Q: The target is a CZB domain-containing protein from Gammaproteobacteria.

Target sequence: MDHVVWKMDVYRVMLGLSNKSPEDFADHTMCRLGKWYYEGEGNNKYTSFSAFKKLEKPHAEVHRNGLAALNANLEGDKQTAAHHLALMEAASFEVVEQLSQLSHQIAGEVSLSKNHTELF

Starting nanobody, numbered sequentially: QVQLQESGGGLVQAGGSLRLSCAASGRTLSTDTVAWFRQTPGKEREFVAAILAGGGITLYADSVKGRLTISRGNAKNTVSLQMNVLKPDDTAVYYCAALGGYSLSDVLYWGQGTQVTVSS

Co-folded model of the target and the binder:
Amino acid sequence: MDHVVWKMDVYRVMLGLSNKSPEDFADHTMCRLGKWYYEGEGNNKYTSFSAFKKLEKPHAEVHRNGLAALNANLEGDKQTAAHHLALMEAASFEVVEQLSQLSHQIAGEVSLSKNHTELF
Amino acid sequence: QVQLQESGGGLVQAGGSLRLSCAASGRTLSTDTVAWFRQTPGKEREFVAAILAGGGITLYADSVKGRLTISRGNAKNTVSLQMNVLKPDDTAVYYCAALGGYSLSDVLYWGQGTQVTVSS
Repeated sequence: MDHVVWKMDVYRVMLGLSNKSPEDFADHTMCRLGKWYYEGEGNNKYTSFSAFKKLEKPHAEVHRNGLAALNANLEGDKQTAAHHLALMEAASFEVVEQLSQLSHQIAGEVSLSKNHTELF
Repeated sequence: QVQLQESGGGLVQAGGSLRLSCAASGRTLSTDTVAWFRQTPGKEREFVAAILAGGGITLYADSVKGRLTISRGNAKNTVSLQMNVLKPDDTAVYYCAALGGYSLSDVLYWGQGTQVTVSS
């Protein structure tokens, strides 16, 4: 999942393993998940699913809090950075949950469509 | 009062495997970011792998990626480093460290180290 790779880069900066600046991090609309959601196959096929609709907020919160943690880190404010990392993780968990629920809802719709076809 | 103790080091032939363990007393490792470092004589300690607090996210140095796996034994208050396909260049003293936050420069406690020697 691309937000996981994005999040890993945040942790690489926090640990001191990367010098990437906050400006080098894509916002939630420009990462691969964001492009899928707003412009791609997700937007074309899945907008009617409740799990799809529920992805937007937590996905945006991953990026917002990751950036907030990076900015706090630049200021040397370890407590604020840790707070935002915790919020980023909670949002990331919700993204994973909604992607899992979306897969379940898609499978349920495929099953219903198959059953409807078989009635013919 | 707080002590970290590494174990599992030893002599192994190139291509072989070892499993290192870090056990803590006086502190619960399950809520810490825990990192492994290694050091050869005359060089500074080098980052090897980390497992982050809260989420079990893992990070690796490029030199060991794909060969080493860090994991938690939360019920045992331990962190392990599985080392596969060992190379002579992996010969070093391996240290575990408990971090106060998410920065490798913020080590609260170091272990005493365990020697790993990889013969060609």

A: All structures and effects on binding here come from computer predictions, not from measurements.

Q: What do I57L and L59A do together in the nanobody's CDR2?

A: The mutant is predicted to bind more weakly. In the parent sequence, Ile57 rests on target Tyr11, and Leu59 on Met8, Tyr11 and Leu15. The mutant has no reliable placement. Alanine probably covers too little of this hydrophobic patch, though either mutation could be responsible.

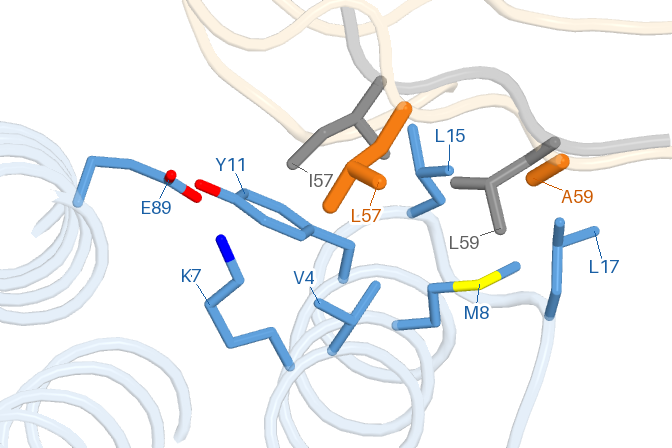
I57L and L59A near target Met8, Tyr11 and Leu15, with old side chains gray, new ones orange and target residues blue. Here and below, any dashes link polar atoms that lie close in one sampled model; the text follows the consensus of the predictions, so the two can differ.

Q: And L59H alone?

A: It scores below the parent sequence, and its binding position is uncertain. A polar ring may be a poor substitute for leucine against the target's Met8, Tyr11 and Leu15.

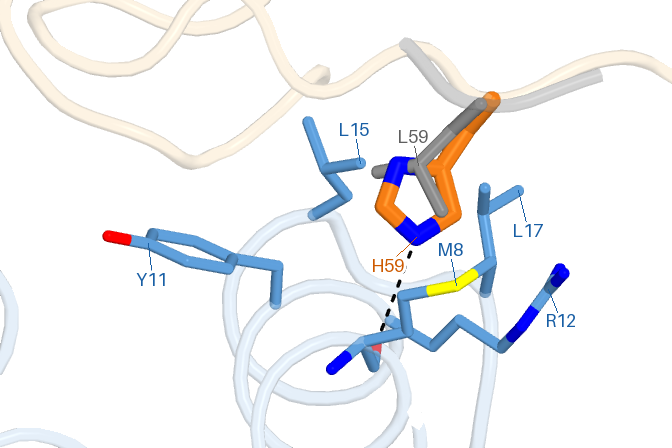
L59H beside target Met8, Tyr11 and Leu15.

Q: What about Y102W, in CDR3?

A: A weaker binder is expected. The nanobody's Tyr102 lies against target Tyr11 and Leu85 and makes a backbone hydrogen bond with Leu15. Tryptophan yields no convincing complex, perhaps because its larger ring fits this site poorly.

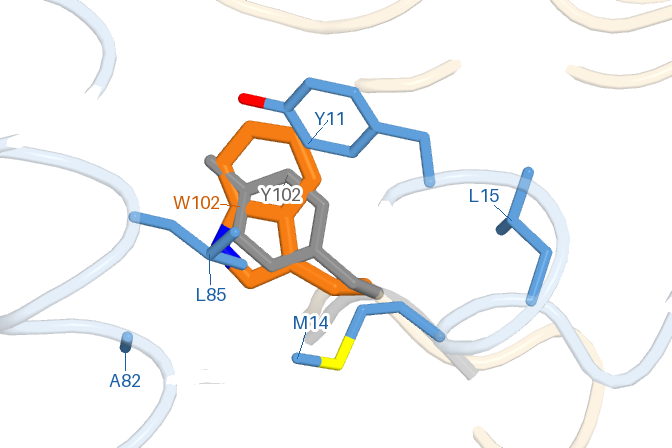
Y102W among target Tyr11, Leu15 and Leu85.

Q: How does L59E fare?

A: It is predicted to diminish binding, with no settled pose. Although target Arg12 is nearby, burying a carboxylate on the hydrophobic patch that leucine covered would probably be costly.

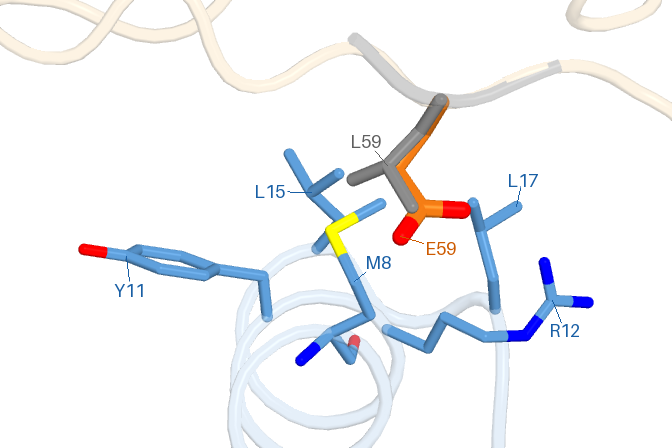
L59E overlaid on the parent's pose, near target Met8, Arg12 and Leu15.

Q: What happens with L104Y, in CDR3?

A: This mutant scores below the parent sequence. The binder's Leu104 touches target Leu15 and the loop residue Leu17, and its backbone hydrogen-bonds to Leu15. Tyrosine leaves the docking uncertain; its rigid ring may disturb that close approach.

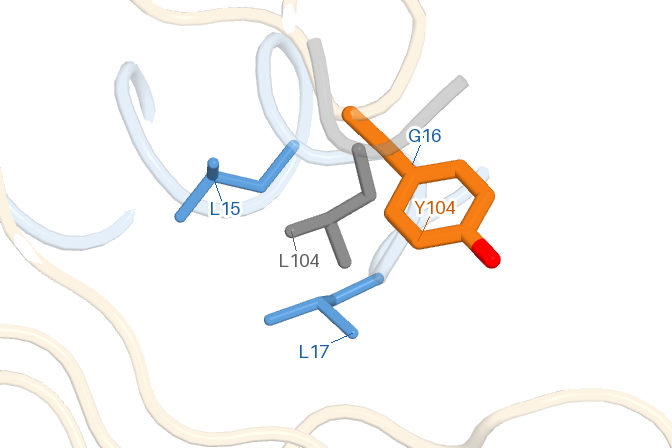
L104Y beside target Leu15, Gly16 and Leu17.

Q: And the CDR3 pair L99M and S103K?

A: Predicted binding is much weaker. Both original residues only graze target Leu15, with Ser103 also brushing Met14. The mutant cannot be placed with confidence, and such light contacts do not explain so large a drop.

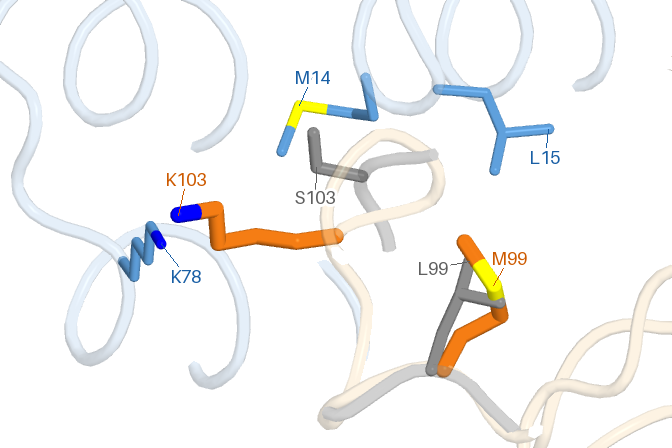
S103K and L99M overlaid on the parent's pose, near target Met14, Leu15 and Lys78.

Q: What about L99I, Y102I and D106K?

A: The combination is expected to be a weaker binder, and no clear pose emerges. It removes the binder's Tyr102 ring and replaces Asp106, which forms a salt bridge with target Lys78, with a positive residue. Lost packing and repulsion are both plausible causes.

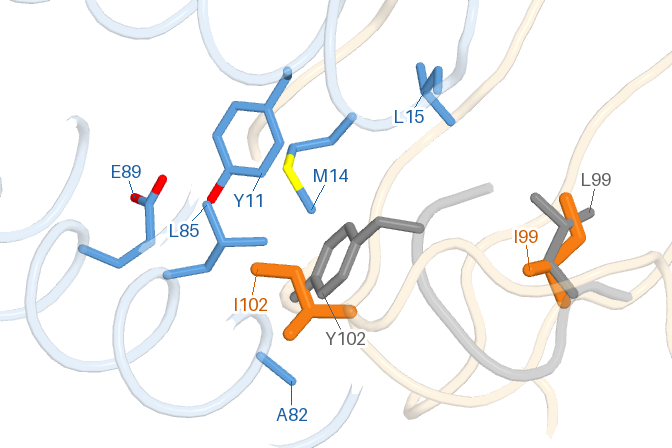
Y102I and L99I overlaid on the parent's pose, near target Tyr11, Leu15 and Leu85.

Q: How do I57S and D106E compare?

A: Together they score below the parent sequence, without a dependable pose. Serine offers target Tyr11 less hydrophobic surface than isoleucine, while glutamate keeps the charge that paired with Lys78 but lengthens its reach. Their effects cannot be separated.

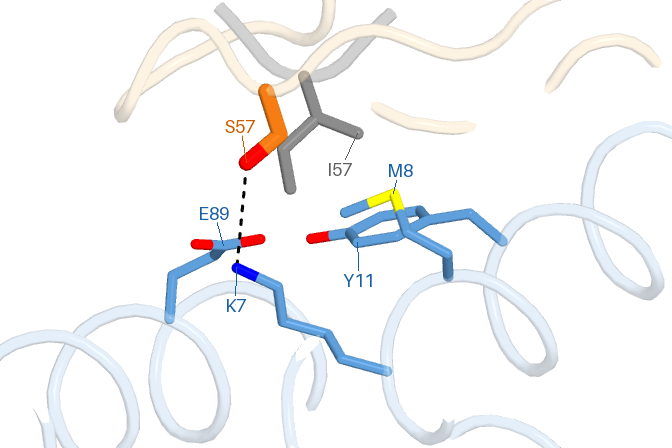
I57S near target Lys7, Met8 and Tyr11.

Q: What comes of I57T, T58H and Y102R?

A: They are predicted to diminish binding sharply, leaving the complex unresolved. The binder's Thr58 hardly reached target Met8, but Ile57 and Tyr102 both leaned on Tyr11. Making both more polar may undermine that packing.

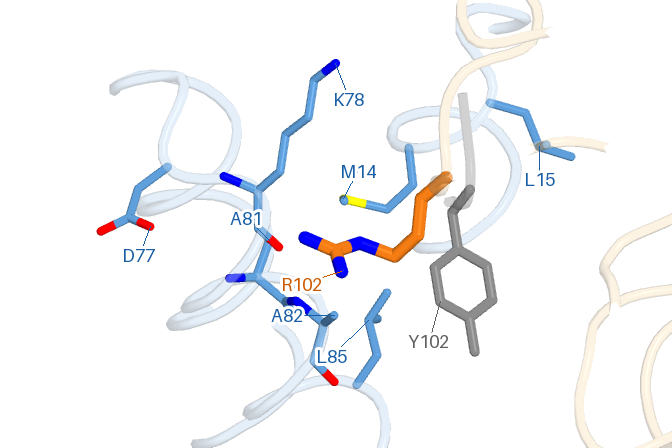
Y102R overlaid on the parent's pose, near target Met14, Lys78 and Leu85.

Q: And T33V, L52M and G100S, one in each CDR?

A: This mutant is predicted to bind more tightly and becomes the parent sequence. Binder positions 33 and 100 make no lasting target contact before or after. Met52 keeps leucine's contact with target Tyr11 but not Leu15. Ile57 gains Lys7, while Leu104 loses its hydrogen bond to Leu15 and its contact with Leu17. This mixed exchange does not clearly explain the gain or single out a mutation.

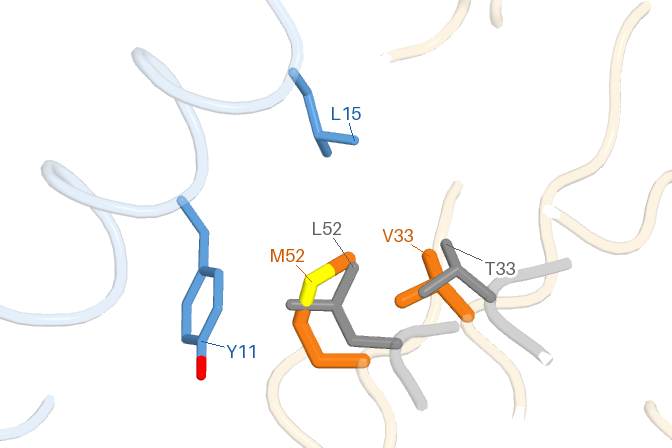
L52M and T33V, with target Tyr11 and Leu15.

Q: What do M52W and I57F do?

A: The mutant is expected to be a far weaker binder, with no trustworthy placement. The binder's Met52 sat on target Tyr11, and Ile57 on Lys7, Met8 and Tyr11. Two bulky rings may crowd this stretch of helix.

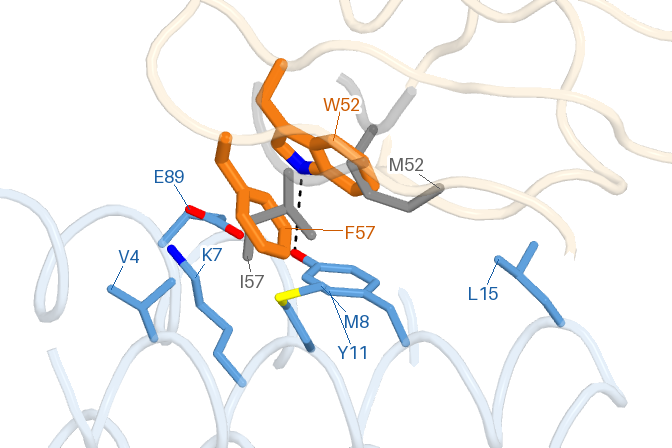
I57F and M52W near target Lys7, Met8 and Tyr11.

Q: What about Y102S?

A: It scores far below the parent sequence and finds no definite pose. The binder's Tyr102 spanned target Tyr11, Met14 and Leu85. Serine could still make the backbone hydrogen bond to Leu15, so the missing ring is the likelier cause.

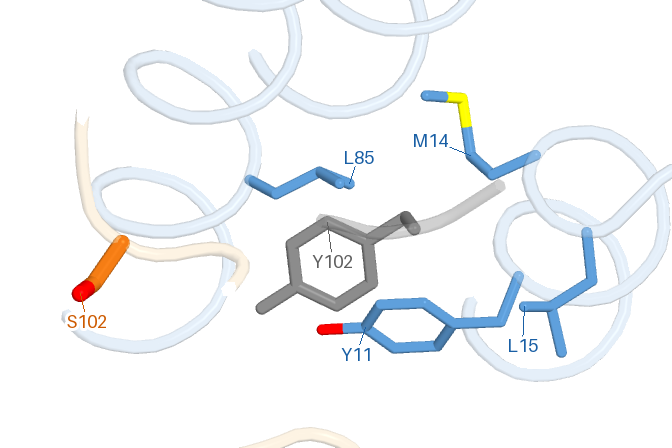
Y102S overlaid on the parent's pose, near target Tyr11, Met14 and Leu85.

Q: And L108D, in CDR3?

A: It is predicted to boost binding and is carried forward. Neither leucine nor aspartate here touches the target consistently. Elsewhere, the binder's Met52 gains target Leu15, and Leu104 recovers its Leu15 hydrogen bond and Leu17 contact. Asp106 loses packing against Lys78 but retains the salt bridge. The benefit seems indirect, perhaps through the shape of CDR3.

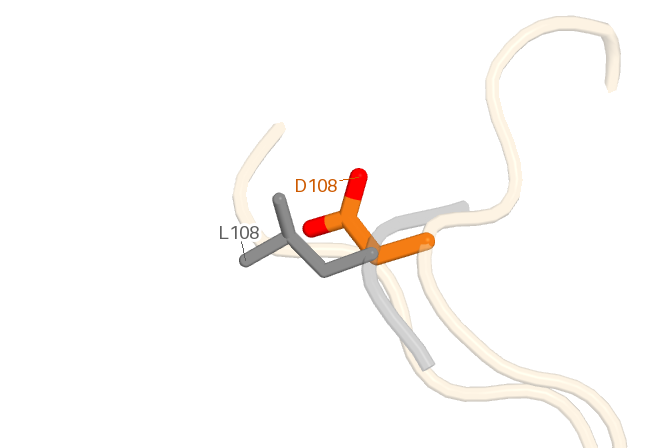
L108D, with no target residue close enough to be drawn.

Q: How do A50Y, G55A and L59F fare in CDR2?

A: The mutant is predicted to bind much more weakly, and its orientation is unclear. The binder's Ala50 and Gly55 only skimmed target Leu15 and Glu89, respectively, while Leu59 covered Met8, Tyr11, Arg12 and Leu15. All three grow, so crowding is a possibility.

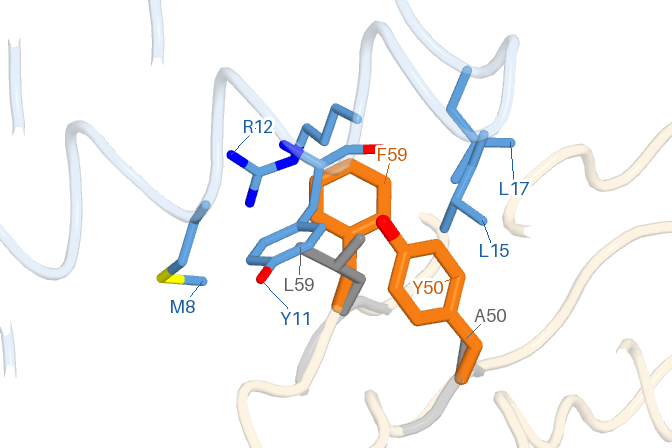
L59F and A50Y overlaid on the parent's pose, near target Met8, Tyr11 and Leu15.

Q: And L59F with I57W and Y102H?

A: That set scores below the parent sequence. The binder's Phe59 keeps leucine's partners. Trp57 holds target Met8 but trades Lys7 and Tyr11 for Val4. His102 keeps Met14, Leu85 and the backbone bond to Leu15, but trades Tyr11 for Ala82. Reduced coverage of Tyr11 may be the cost.

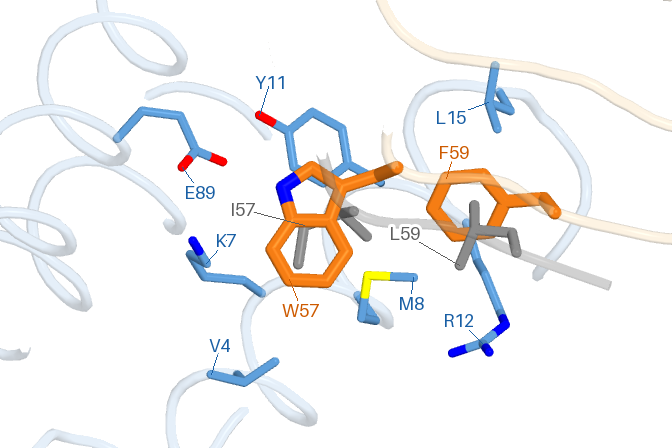
L59F and I57W near target Val4, Met8 and Tyr11.

Q: What does S103A do?

A: A much weaker binder is expected, with no credible pose. The nanobody's Ser103 has only glancing contacts with target Met14, Leu15 and Lys78, which do not account for this. Its hydroxyl might help shape CDR3.

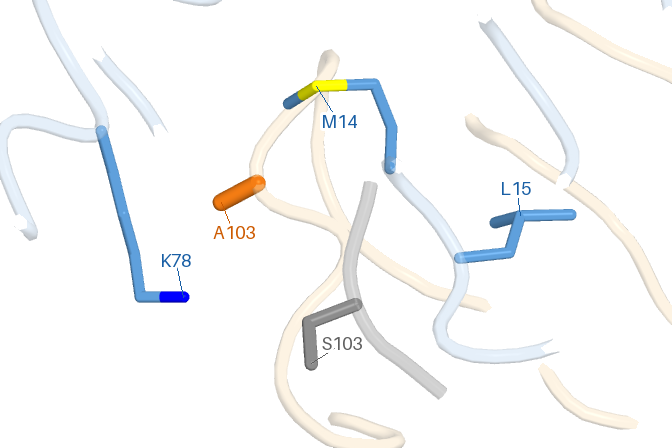
S103A overlaid on the parent's pose, near target Met14, Leu15 and Lys78.

Q: What about L59S?

A: Predicted binding falls steeply. Serine hydrogen-bonds to target Arg12 but gives up leucine's packing on Met8, Tyr11, Arg12 and Leu15. The polar bond apparently cannot replace that hydrophobic cover.

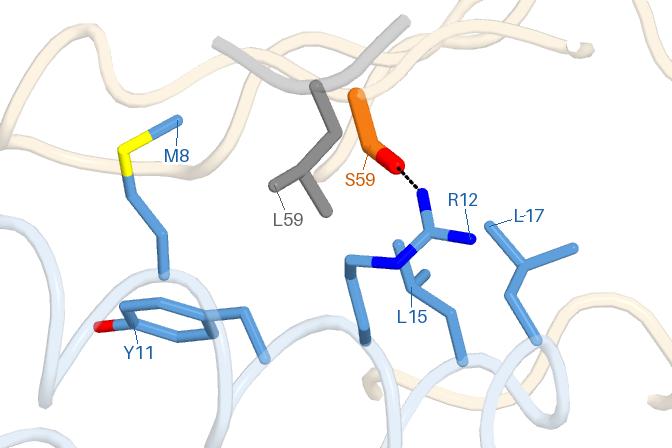
L59S near target Met8, Tyr11, Arg12 and Leu15.

Q: And A53P with L59I, both in CDR2?

A: The pair is predicted to bind more tightly, giving a new parent sequence. The binder's Ile59 keeps all of leucine's partners, and Tyr102 gains target Ala82. Pro53, like alanine, makes no persistent target contact, but may stiffen the loop. Either mutation could supply the gain.

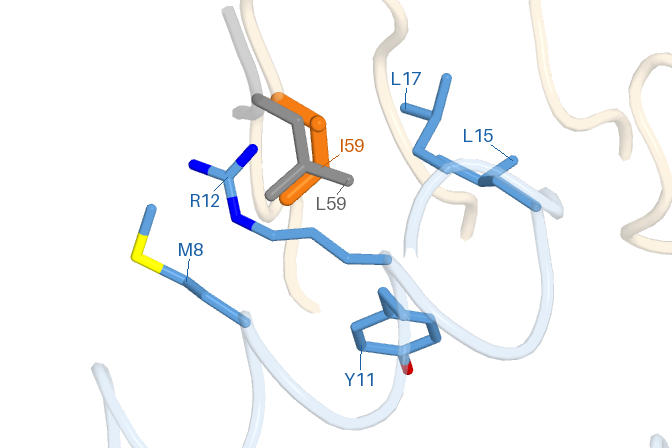
L59I against target Met8, Tyr11, Arg12 and Leu15.

Q: How does D106Q compare?

A: It scores about level with the parent sequence, which is retained. The salt bridge to target Lys78 becomes a hydrogen bond, suggesting that a neutral polar partner can serve here.

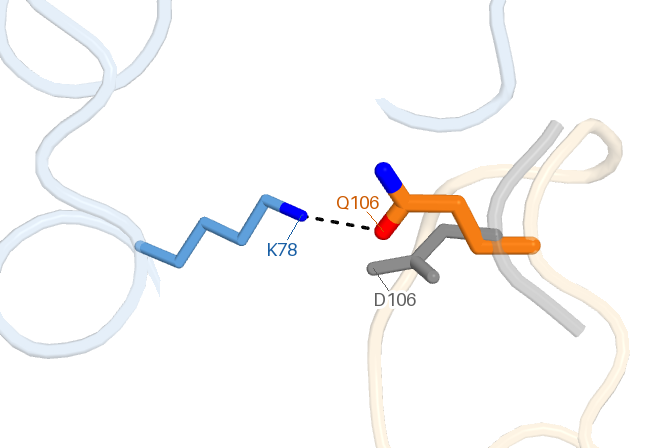
D106Q beside target Lys78.

Q: Which design is best overall?

A: The one carrying T33V, L52M, A53P, L59I, G100S and L108D. It is predicted to bind far more tightly than the start, although its modelled interface is only moderately certain.

Final sequence: QVQLQESGGGLVQAGGSLRLSCAASGRTLSTDVVAWFRQTPGKEREFVAAIMPGGGITIYADSVKGRLTISRGNAKNTVSLQMNVLKPDDTAVYYCAALSGYSLSDVDYWGQGTQVTVSS

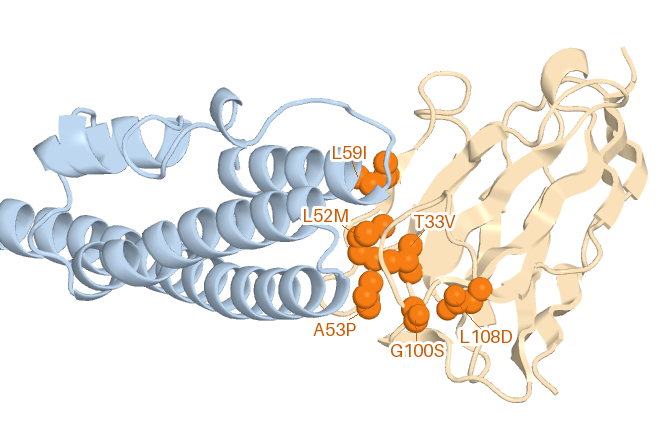
The final complex, with the target pale blue, the binder pale orange and mutated side chains as orange spheres.

Q: What does this target want from a binder?

A: The predictions favor hydrophobic cover for its helical Met8, Tyr11 and Leu15, supplied by medium-sized side chains: the binder's Met52, Ile57 and Ile59. Position 59 does best with isoleucine or leucine, and poorly with polar or charged residues.

In CDR3, they favor tyrosine at 102, spanning target Tyr11, Met14, Ala82 and Leu85; every mutant replacing it scores lower. Serine is preferred at 103, and leucine at 104, which hydrogen-bonds through its backbone to target Leu15 and joins the nanobody's framework Phe47 on Leu17. Aspartate or glutamine at 106 suits target Lys78. Positions outside the interface can also matter, as Asp108 suggests.

The predictions argue against shrinking the main hydrophobic contacts or enlarging them with aromatic rings, though the evidence on rings in CDR2 comes only from combined mutations.